# Tuning a helical minibinder against an Algoriphagus DUF2059 protein

The starting design was a 70-residue minibinder with two helices, both lying against a DUF2059 domain-containing protein from Algoriphagus. Structures and binding effects here are computed, so they are presumably fair guesses, but nothing was measured.

Target sequence: MKKLFFSLAFILTVSYSFAQEIEKAPVIKLLEAMNIDQTMSQTIDAIAKTPAYAAMDIPQEVWDEFKKEFNSHNLMDQLAPIYAKYYTEEEIIQLTEFYESPIGQKTIQVTPQLMGESMTVGQKIGADVMKKVIEKLDKLGYSRSS

Starting binder: SREAKMARLVILLQELGKLQSEKDLAKIELEQAKEDGDPPEQEYWEEEIEELEKQKKEIREQMREAVKAN

Computed backbone of the complex, before any changes:
Amino acid sequence: MKKLFFSLAFILTVSYSFAQEIEKAPVIKLLEAMNIDQTMSQTIDAIAKTPAYAAMDIPQEVWDEFKKEFNSHNLMDQLAPIYAKYYTEEEIIQLTEFYESPIGQKTIQVTPQLMGESMTVGQKIGADVMKKVIEKLDKLGYSRSS
Amino acid sequence: SREAKMARLVILLQELGKLQSEKDLAKIELEQAKEDGDPPEQEYWEEEIEELEKQKKEIREQMREAVKAN
């Protein structure tokens, strides 16, 4: 009895692992349709070109090292359980169909530029706010750095 | 190790960002000093900006060295 049970538990464990490998999670298929790895890499490049990050003159090899480290963590495997937490399988299929459509493909292609341009807008607003704060502090006698 | 390299780069990036923020503030103060016509204040902020840029260059060089380390 115990010997048969241990053999069945081993077979079920191996079968479960093999079934998970063969049965692609619908979320992995969605993340592939989103081209998540390339889109993230292109977004990092766009962020690097924004005024605030460009002003830091971060060496390109540092950006490359961060991208390399980020990619080594198998992003799709780490994102899949998060997506499965918030979406049903049916919703994942609908999202996949969206990202495979012409407008979905355009969404993927423009995301890096949209993120970079949106961040630049935020940086300009933040710089304007900071300038106004400094001018007010200067008039109040706080012009020297603390 | 790869983890130690990443930790070093993150620390250096944080230091570089802080120096950049300080330089941005110093540039705003310099512009105010120019508008006010205050040569001693202008000189103070010009010197501060130069020192901050020197420190940024040192951090960037440490970053390049950290990337090369195994």

Early in helix 1, binder Met6, Leu9, Val10 and Leu13 gathered around target Phe66, flanked by salt bridges from Arg2 and Lys5 to target Glu69 and Glu65. Farther along, the helix passed target Met56, Met130 and Ile134. Helix 2 followed the target loop around Asp57 and Pro59. Each mutant was compared with the current lead, initially this design.

## The middle of helix 1 and the flanking helix

The first mutant combined Gln20Leu, Glu41Phe and Tyr44Val. Gln20 had rested on target Ala55 and Met56, while Glu41 paired with target Arg144 and Tyr44 grazed it. Predicted binding was reduced. Leu20 kept the same neighbors, but Phe41 and Val44 made no lasting contact, so the lost salt bridge may have mattered.

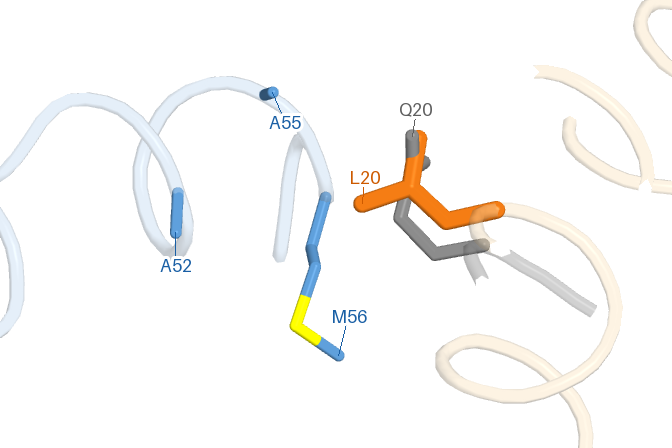
Gln20Leu beside target Ala52, Ala55 and Met56, with the old side chain gray, the new one orange and target residues blue. The close-ups each come from a single predicted structure, whose polar contacts are dashed; the description keeps to bonds found in a majority of the models.

Next came Val10Ala, Leu25Lys and Asp36Ala. Val10 had touched target Phe66, Leu25 had covered target Met130 and Ile134, and Asp36 had no steady partner. The set was predicted to be neutral. Ala10 lost its contact, while Lys25 kept Leu25's, probably through the hydrocarbon stem of lysine.

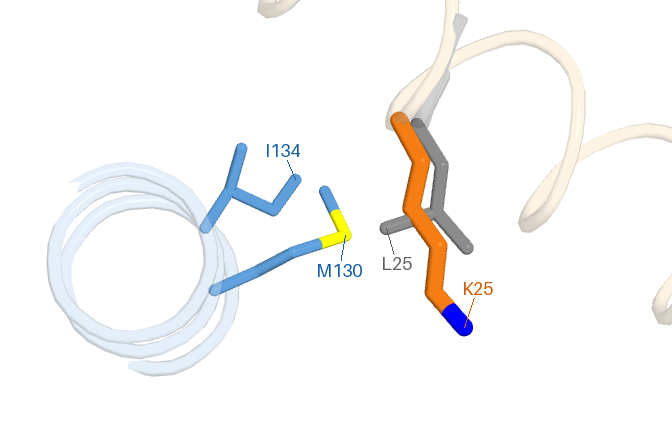
Leu25Lys with target Met130 and Ile134.

Leu25Asn and Tyr44Phe were paired with Arg60Asn and Arg64Val. Arg60 had hydrogen-bonded to the target's Met56 backbone, and Arg64 had formed a salt bridge with target Glu61. This mutant was predicted to bind worse. Asn60 switched to the target's Asp57 backbone, Val64 lost the bridge, and both Asn25 and binder Ile28 left target Ile134. Small, polar asparagine plausibly suited that greasy patch poorly.

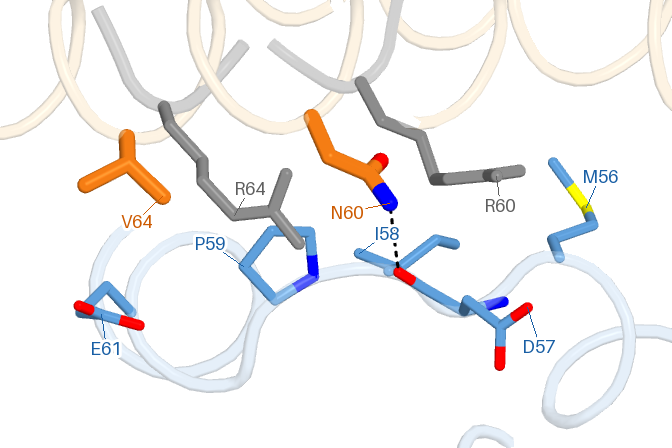
Arg60Asn and Arg64Val along target Met56 to Pro59 and Glu61.

Another mutant carried Leu16Ala, Gln20Pro, Leu25Met and Val67Ala. Leu16, like Gln20, had lain on target Met56, and Val67 on target Glu61 and Val62. It was predicted to bind more weakly. Most contacts survived, though alanines bury less surface and a mid-helix proline may have strained the backbone.

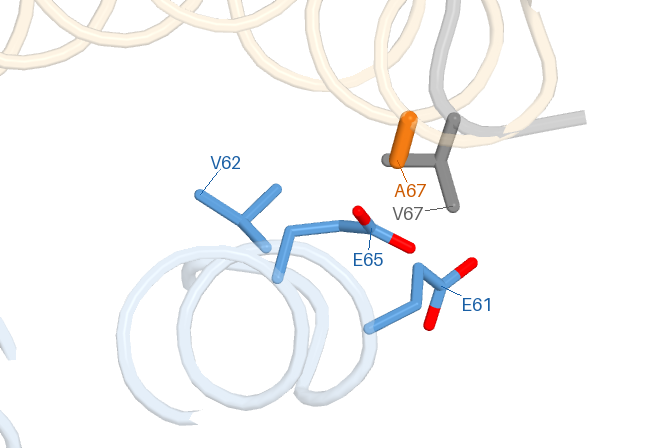
Val67Ala near target Glu61, Val62 and Glu65.

## Around target Phe66 and the adjoining loop

Leu9Val, Leu13Ile and Gln32Phe altered two leucines on target Phe66 and a glutamine that skimmed target Glu135 and Asp138. Predicted binding was essentially unchanged. Val9 and Ile13 still reached Phe66, and Phe32 settled against target Lys131, Ile134 and Glu135. Other branched aliphatic residues apparently fitted the Phe66 patch.

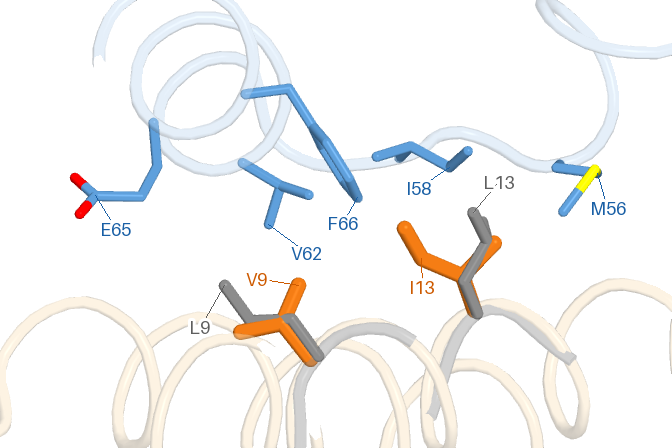
Leu13Ile and Leu9Val among target Ile58, Val62, Glu65 and Phe66.

Arg2Gln, Lys18His, Glu41Arg and Tyr44Phe followed. Arg2 and Glu41 had bridged to target Glu69 and Arg144, respectively; the other two contributed little contact. The predicted effect was neutral. Gln2 hydrogen-bonded to target Glu65 and Glu69, and Arg41 found no partner, suggesting that neither original bridge was essential.

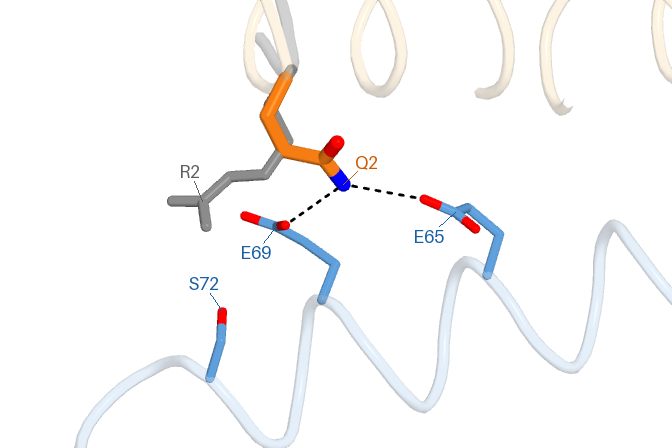
Arg2Gln near target Glu65, Glu69 and Ser72.

Arg2Val, Leu13His, Leu25Asp and Tyr44Arg touched both hydrophobic patches, Leu13 having sat on target Ile58 and Phe66, and Leu25 on target Met130 and Ile134. The combination was predicted to be deleterious. The binder shifted, His13 and Asp25 lost those contacts, and binder Leu9 and Val10 came off Phe66. Polar groups on nonpolar surfaces were the likely problem.

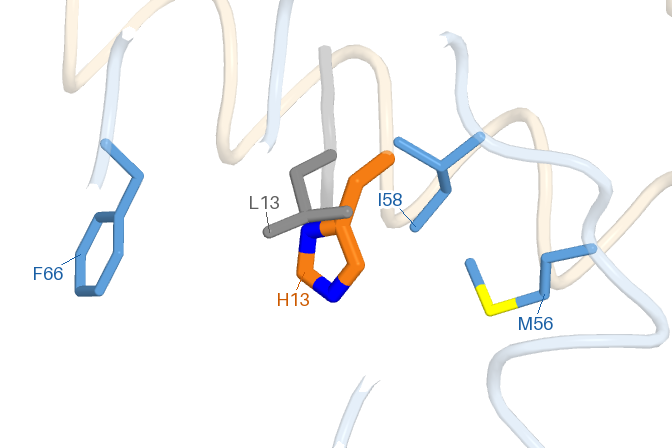
Leu13His with target Met56, Ile58 and Phe66.

Leu9Ile and Leu13Ile revisited the leucines on target Phe66, while Arg60Lys replaced the arginine bonded to the target's Met56 backbone. This mutant was predicted to bind about as well as the current lead. Both isoleucines held Phe66, and Lys60 traded the hydrogen bond for a possibly equivalent salt bridge with target Asp57.

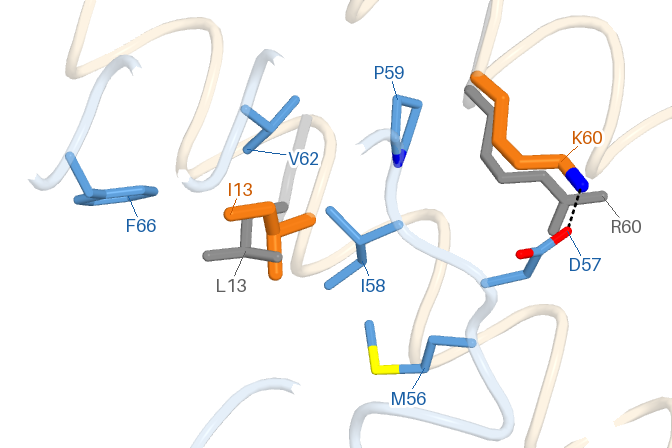
Arg60Lys and Leu13Ile near target Met56 to Pro59, Val62 and Phe66.

## Target Asp138 and the C-terminal tail

Glu29Trp, Pro40Gly and Glu41Arg came together. Glu29 had touched target Ile134, close to the like-charged Asp138; Pro40 had no partner, and Glu41 paired with target Arg144. Predicted binding improved, and this mutant became the current lead.

Trp29 spread across target Ile134, Asp138, Ser143 and Arg144, while binder Arg41 and Gln32 gained a salt bridge and a hydrogen bond, respectively, to Asp138. Glu41Arg had been part of a neutral mutant earlier, so it may have needed the neighboring glutamate removed. No change was tested alone.

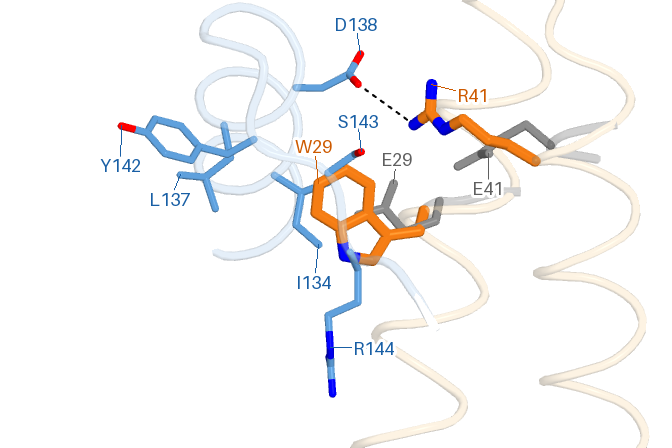
Glu29Trp and Glu41Arg facing target Ile134, Leu137, Asp138 and Tyr142 to Arg144.

## Both ends of the interface

On that background, Arg2Met, Leu9Ser and Leu13Tyr replaced the bridge to target Glu69 and both leucines on target Phe66. The mutant was predicted to bind far worse. It could not be placed reliably on the target, so its contacts are unknown. Serine may have been too small and polar, and tyrosine too bulky.

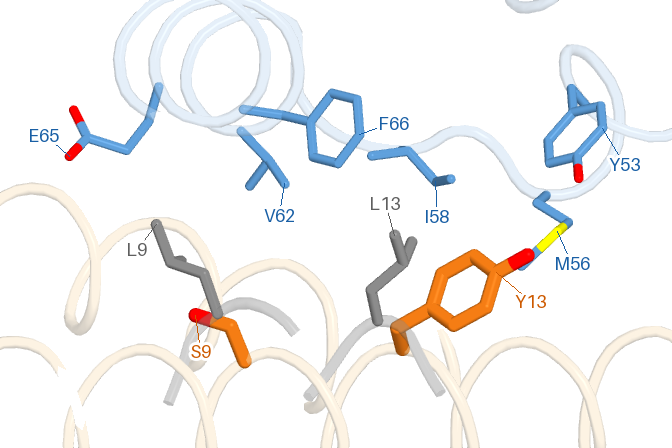
Leu13Tyr and Leu9Ser with target Tyr53, Ile58, Val62, Glu65 and Phe66.

Leu9Pro was combined with Leu25Met, Tyr44Phe and Arg60Lys. Leu9 had contacted target Val62, Glu65 and Phe66, and in this lead Tyr44 hydrogen-bonded to the target's Ser146 backbone. Predicted binding fell sharply. Pro9 made no stable contact, Phe44 lost the hydrogen bond, and the salt bridges from binder Arg2 and Lys5 disappeared. Proline probably distorted the start of helix 1.

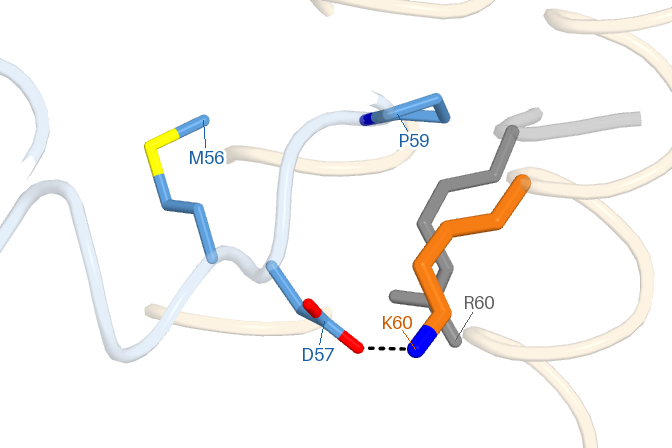
Arg60Lys beside target Met56, Asp57 and Pro59.

Gln20Phe, Trp29Phe, Tyr44Trp and Arg64Met replaced residues on target Met56, Ile134, Ser146 and Glu61, respectively. Together they were predicted to be deleterious. Phe20 additionally reached target Ala52, but Phe29 kept only target Arg144, Trp44 lost contact and Met64 could not form a salt bridge. These losses probably outweighed the gain.

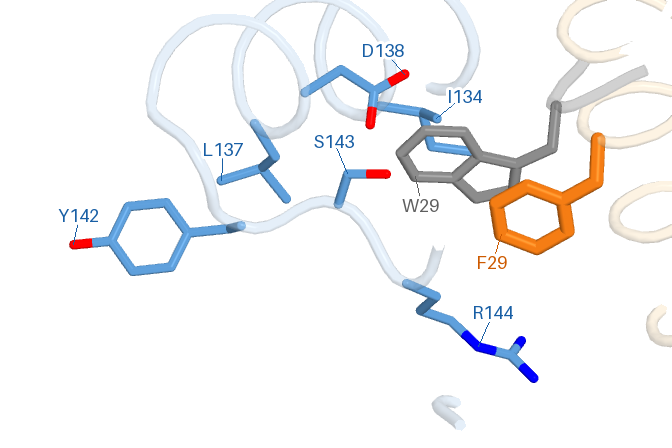
Trp29Phe near target Ile134, Leu137, Asp138 and Tyr142 to Arg144.

## The stretch from target Ala55 to Val62

Arg2Gln returned with Gly17Ala, Arg60Pro and Val67Ile. Gly17 had brushed target Met56, Arg60 had bonded to its backbone, and Val67 had lain on target Glu61 and Val62. Predicted binding stayed about level. Pro60 touched only target Pro59, while Ile67 added target Glu65. The contacts do not explain why a helical proline was tolerated here.

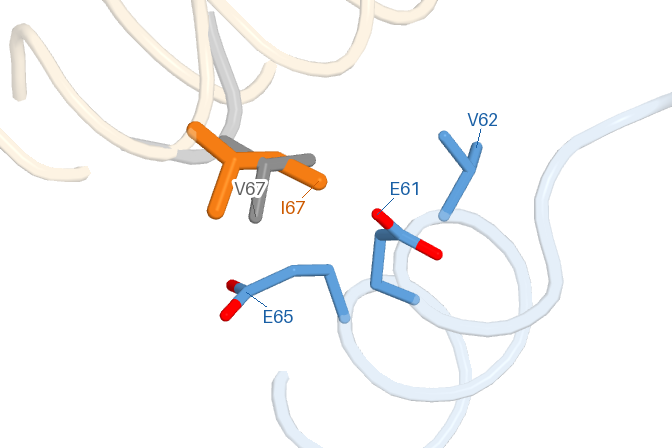
Val67Ile against target Glu61, Val62 and Glu65.

The next changes were Leu13Met, Arg41Tyr, Lys56Leu and Arg60Gln. Arg41 had paired with target Asp138, and binder Lys56 had hydrogen-bonded to the target's Ala55 backbone. Weaker binding was predicted. Met13 and Gln60 preserved their main contacts, but the bridge and the Lys56 bond vanished. Removing three positive charges near acidic target residues may have been costly.

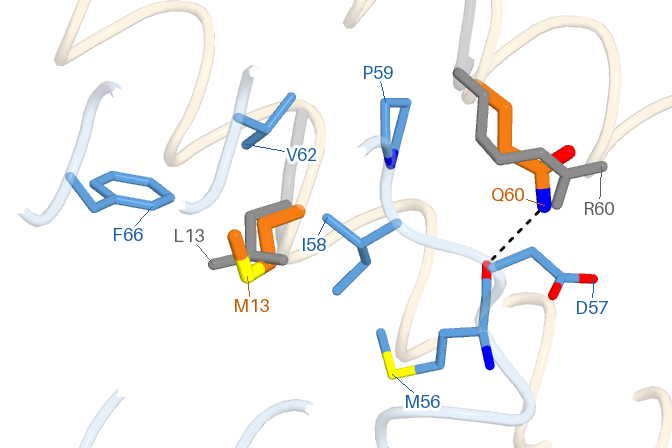
Leu13Met and Arg60Gln near target Met56 to Pro59, Val62 and Phe66.

Leu13Met also appeared with Gln20Ala and Leu25Tyr, at sites touching target Phe66, Ala55 and Met130, respectively. Predicted binding was reduced. Met13 and Tyr25 kept their partners, but Ala20 lost target Ala55 and binder Ile28 lost Met130. Poorer packing may be responsible, though the changes cannot be separated.

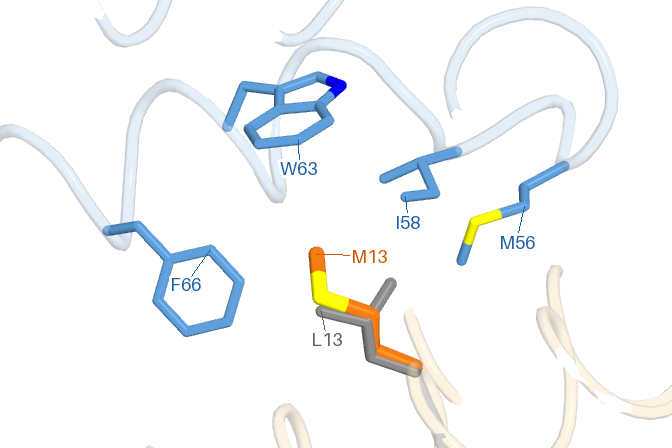
Leu13Met among target Met56, Ile58, Trp63 and Phe66.

## The target helix from Met130 to Asp138

Gly17Ser, Leu25Val and Gln32Ile accompanied the reversion Trp29Glu. Trp29 had spanned target Ile134 to Arg144, and Gln32 had hydrogen-bonded to target Asp138. The outcome was predicted to be neutral. Glu29 again sat near Asp138 and the Arg41 bridge broke, but binder Glu31 and Glu35 engaged target Lys131. That may have compensated, and it cautions against crediting tryptophan alone for the earlier gain.

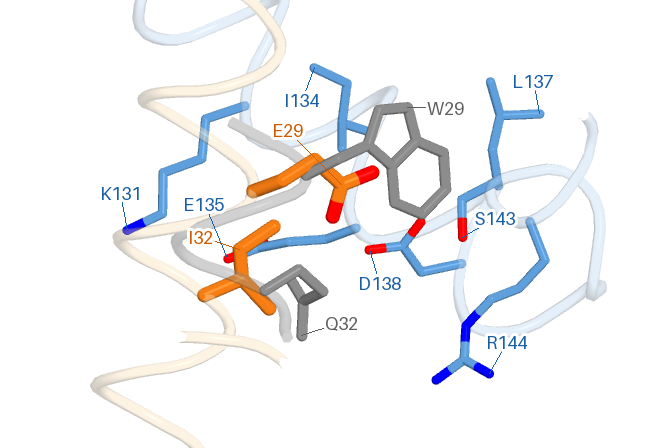
Trp29Glu and Gln32Ile near target Lys131, Ile134, Glu135, Asp138 and Arg144.

Ser21Phe, Leu25Ala, Gln32Leu and Glu35Lys all lay along helix 1. Ser21 had no steady partner, Leu25 covered target Met130 and Ile134, Gln32 bonded to target Asp138, and Glu35 sat near the like-charged target Glu135. This mutant was predicted to bind more tightly and became the current lead.

Phe21 packed onto target Met130 as Ala25 receded, Leu32 lay against target Glu135 and Asp138, and binder Trp29 gained target Leu137. Lys35 formed no lasting bridge, so any benefit there probably came from relieving repulsion.

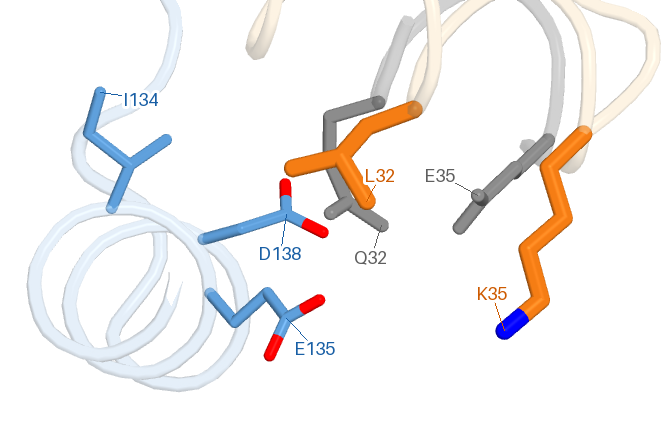
Gln32Leu and Glu35Lys beside target Ile134, Glu135 and Asp138.

## What the target wants

That last mutant was the best overall, with a confidently modelled interface and better predicted binding than the start. It carried Ser21Phe, Leu25Ala, Glu29Trp, Gln32Leu, Glu35Lys, Pro40Gly and Glu41Arg.

Final binder: SREAKMARLVILLQELGKLQFEKDAAKIWLELAKKDGDPGRQEYWEEEIEELEKQKKEIREQMREAVKAN

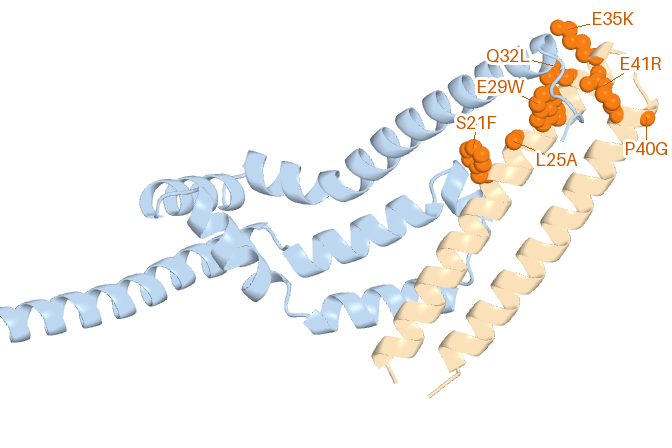
The final complex, with the target pale blue, the binder pale orange and side chains that differ from the start as orange spheres.

The predictions favor branched aliphatic side chains at binder positions 9 and 13, against target Phe66. They also favor hydrophobic cover from target Met130 to Leu137, supplied here by binder Phe21, Ile28 and Trp29; with Phe21 present, position 25 could be small. Near target Glu135 and Asp138, they lean toward fewer acidic residues and an arginine at binder position 41.

Binder Gln20, Lys56 and Arg64 seem worth keeping, since every mutant that replaced one was predicted to bind worse, although always alongside other changes. Positions 2 and 60 were more forgiving. The predictions argue against proline within helix 1, serine at 9, histidine or tyrosine at 13, and asparagine or aspartate at 25.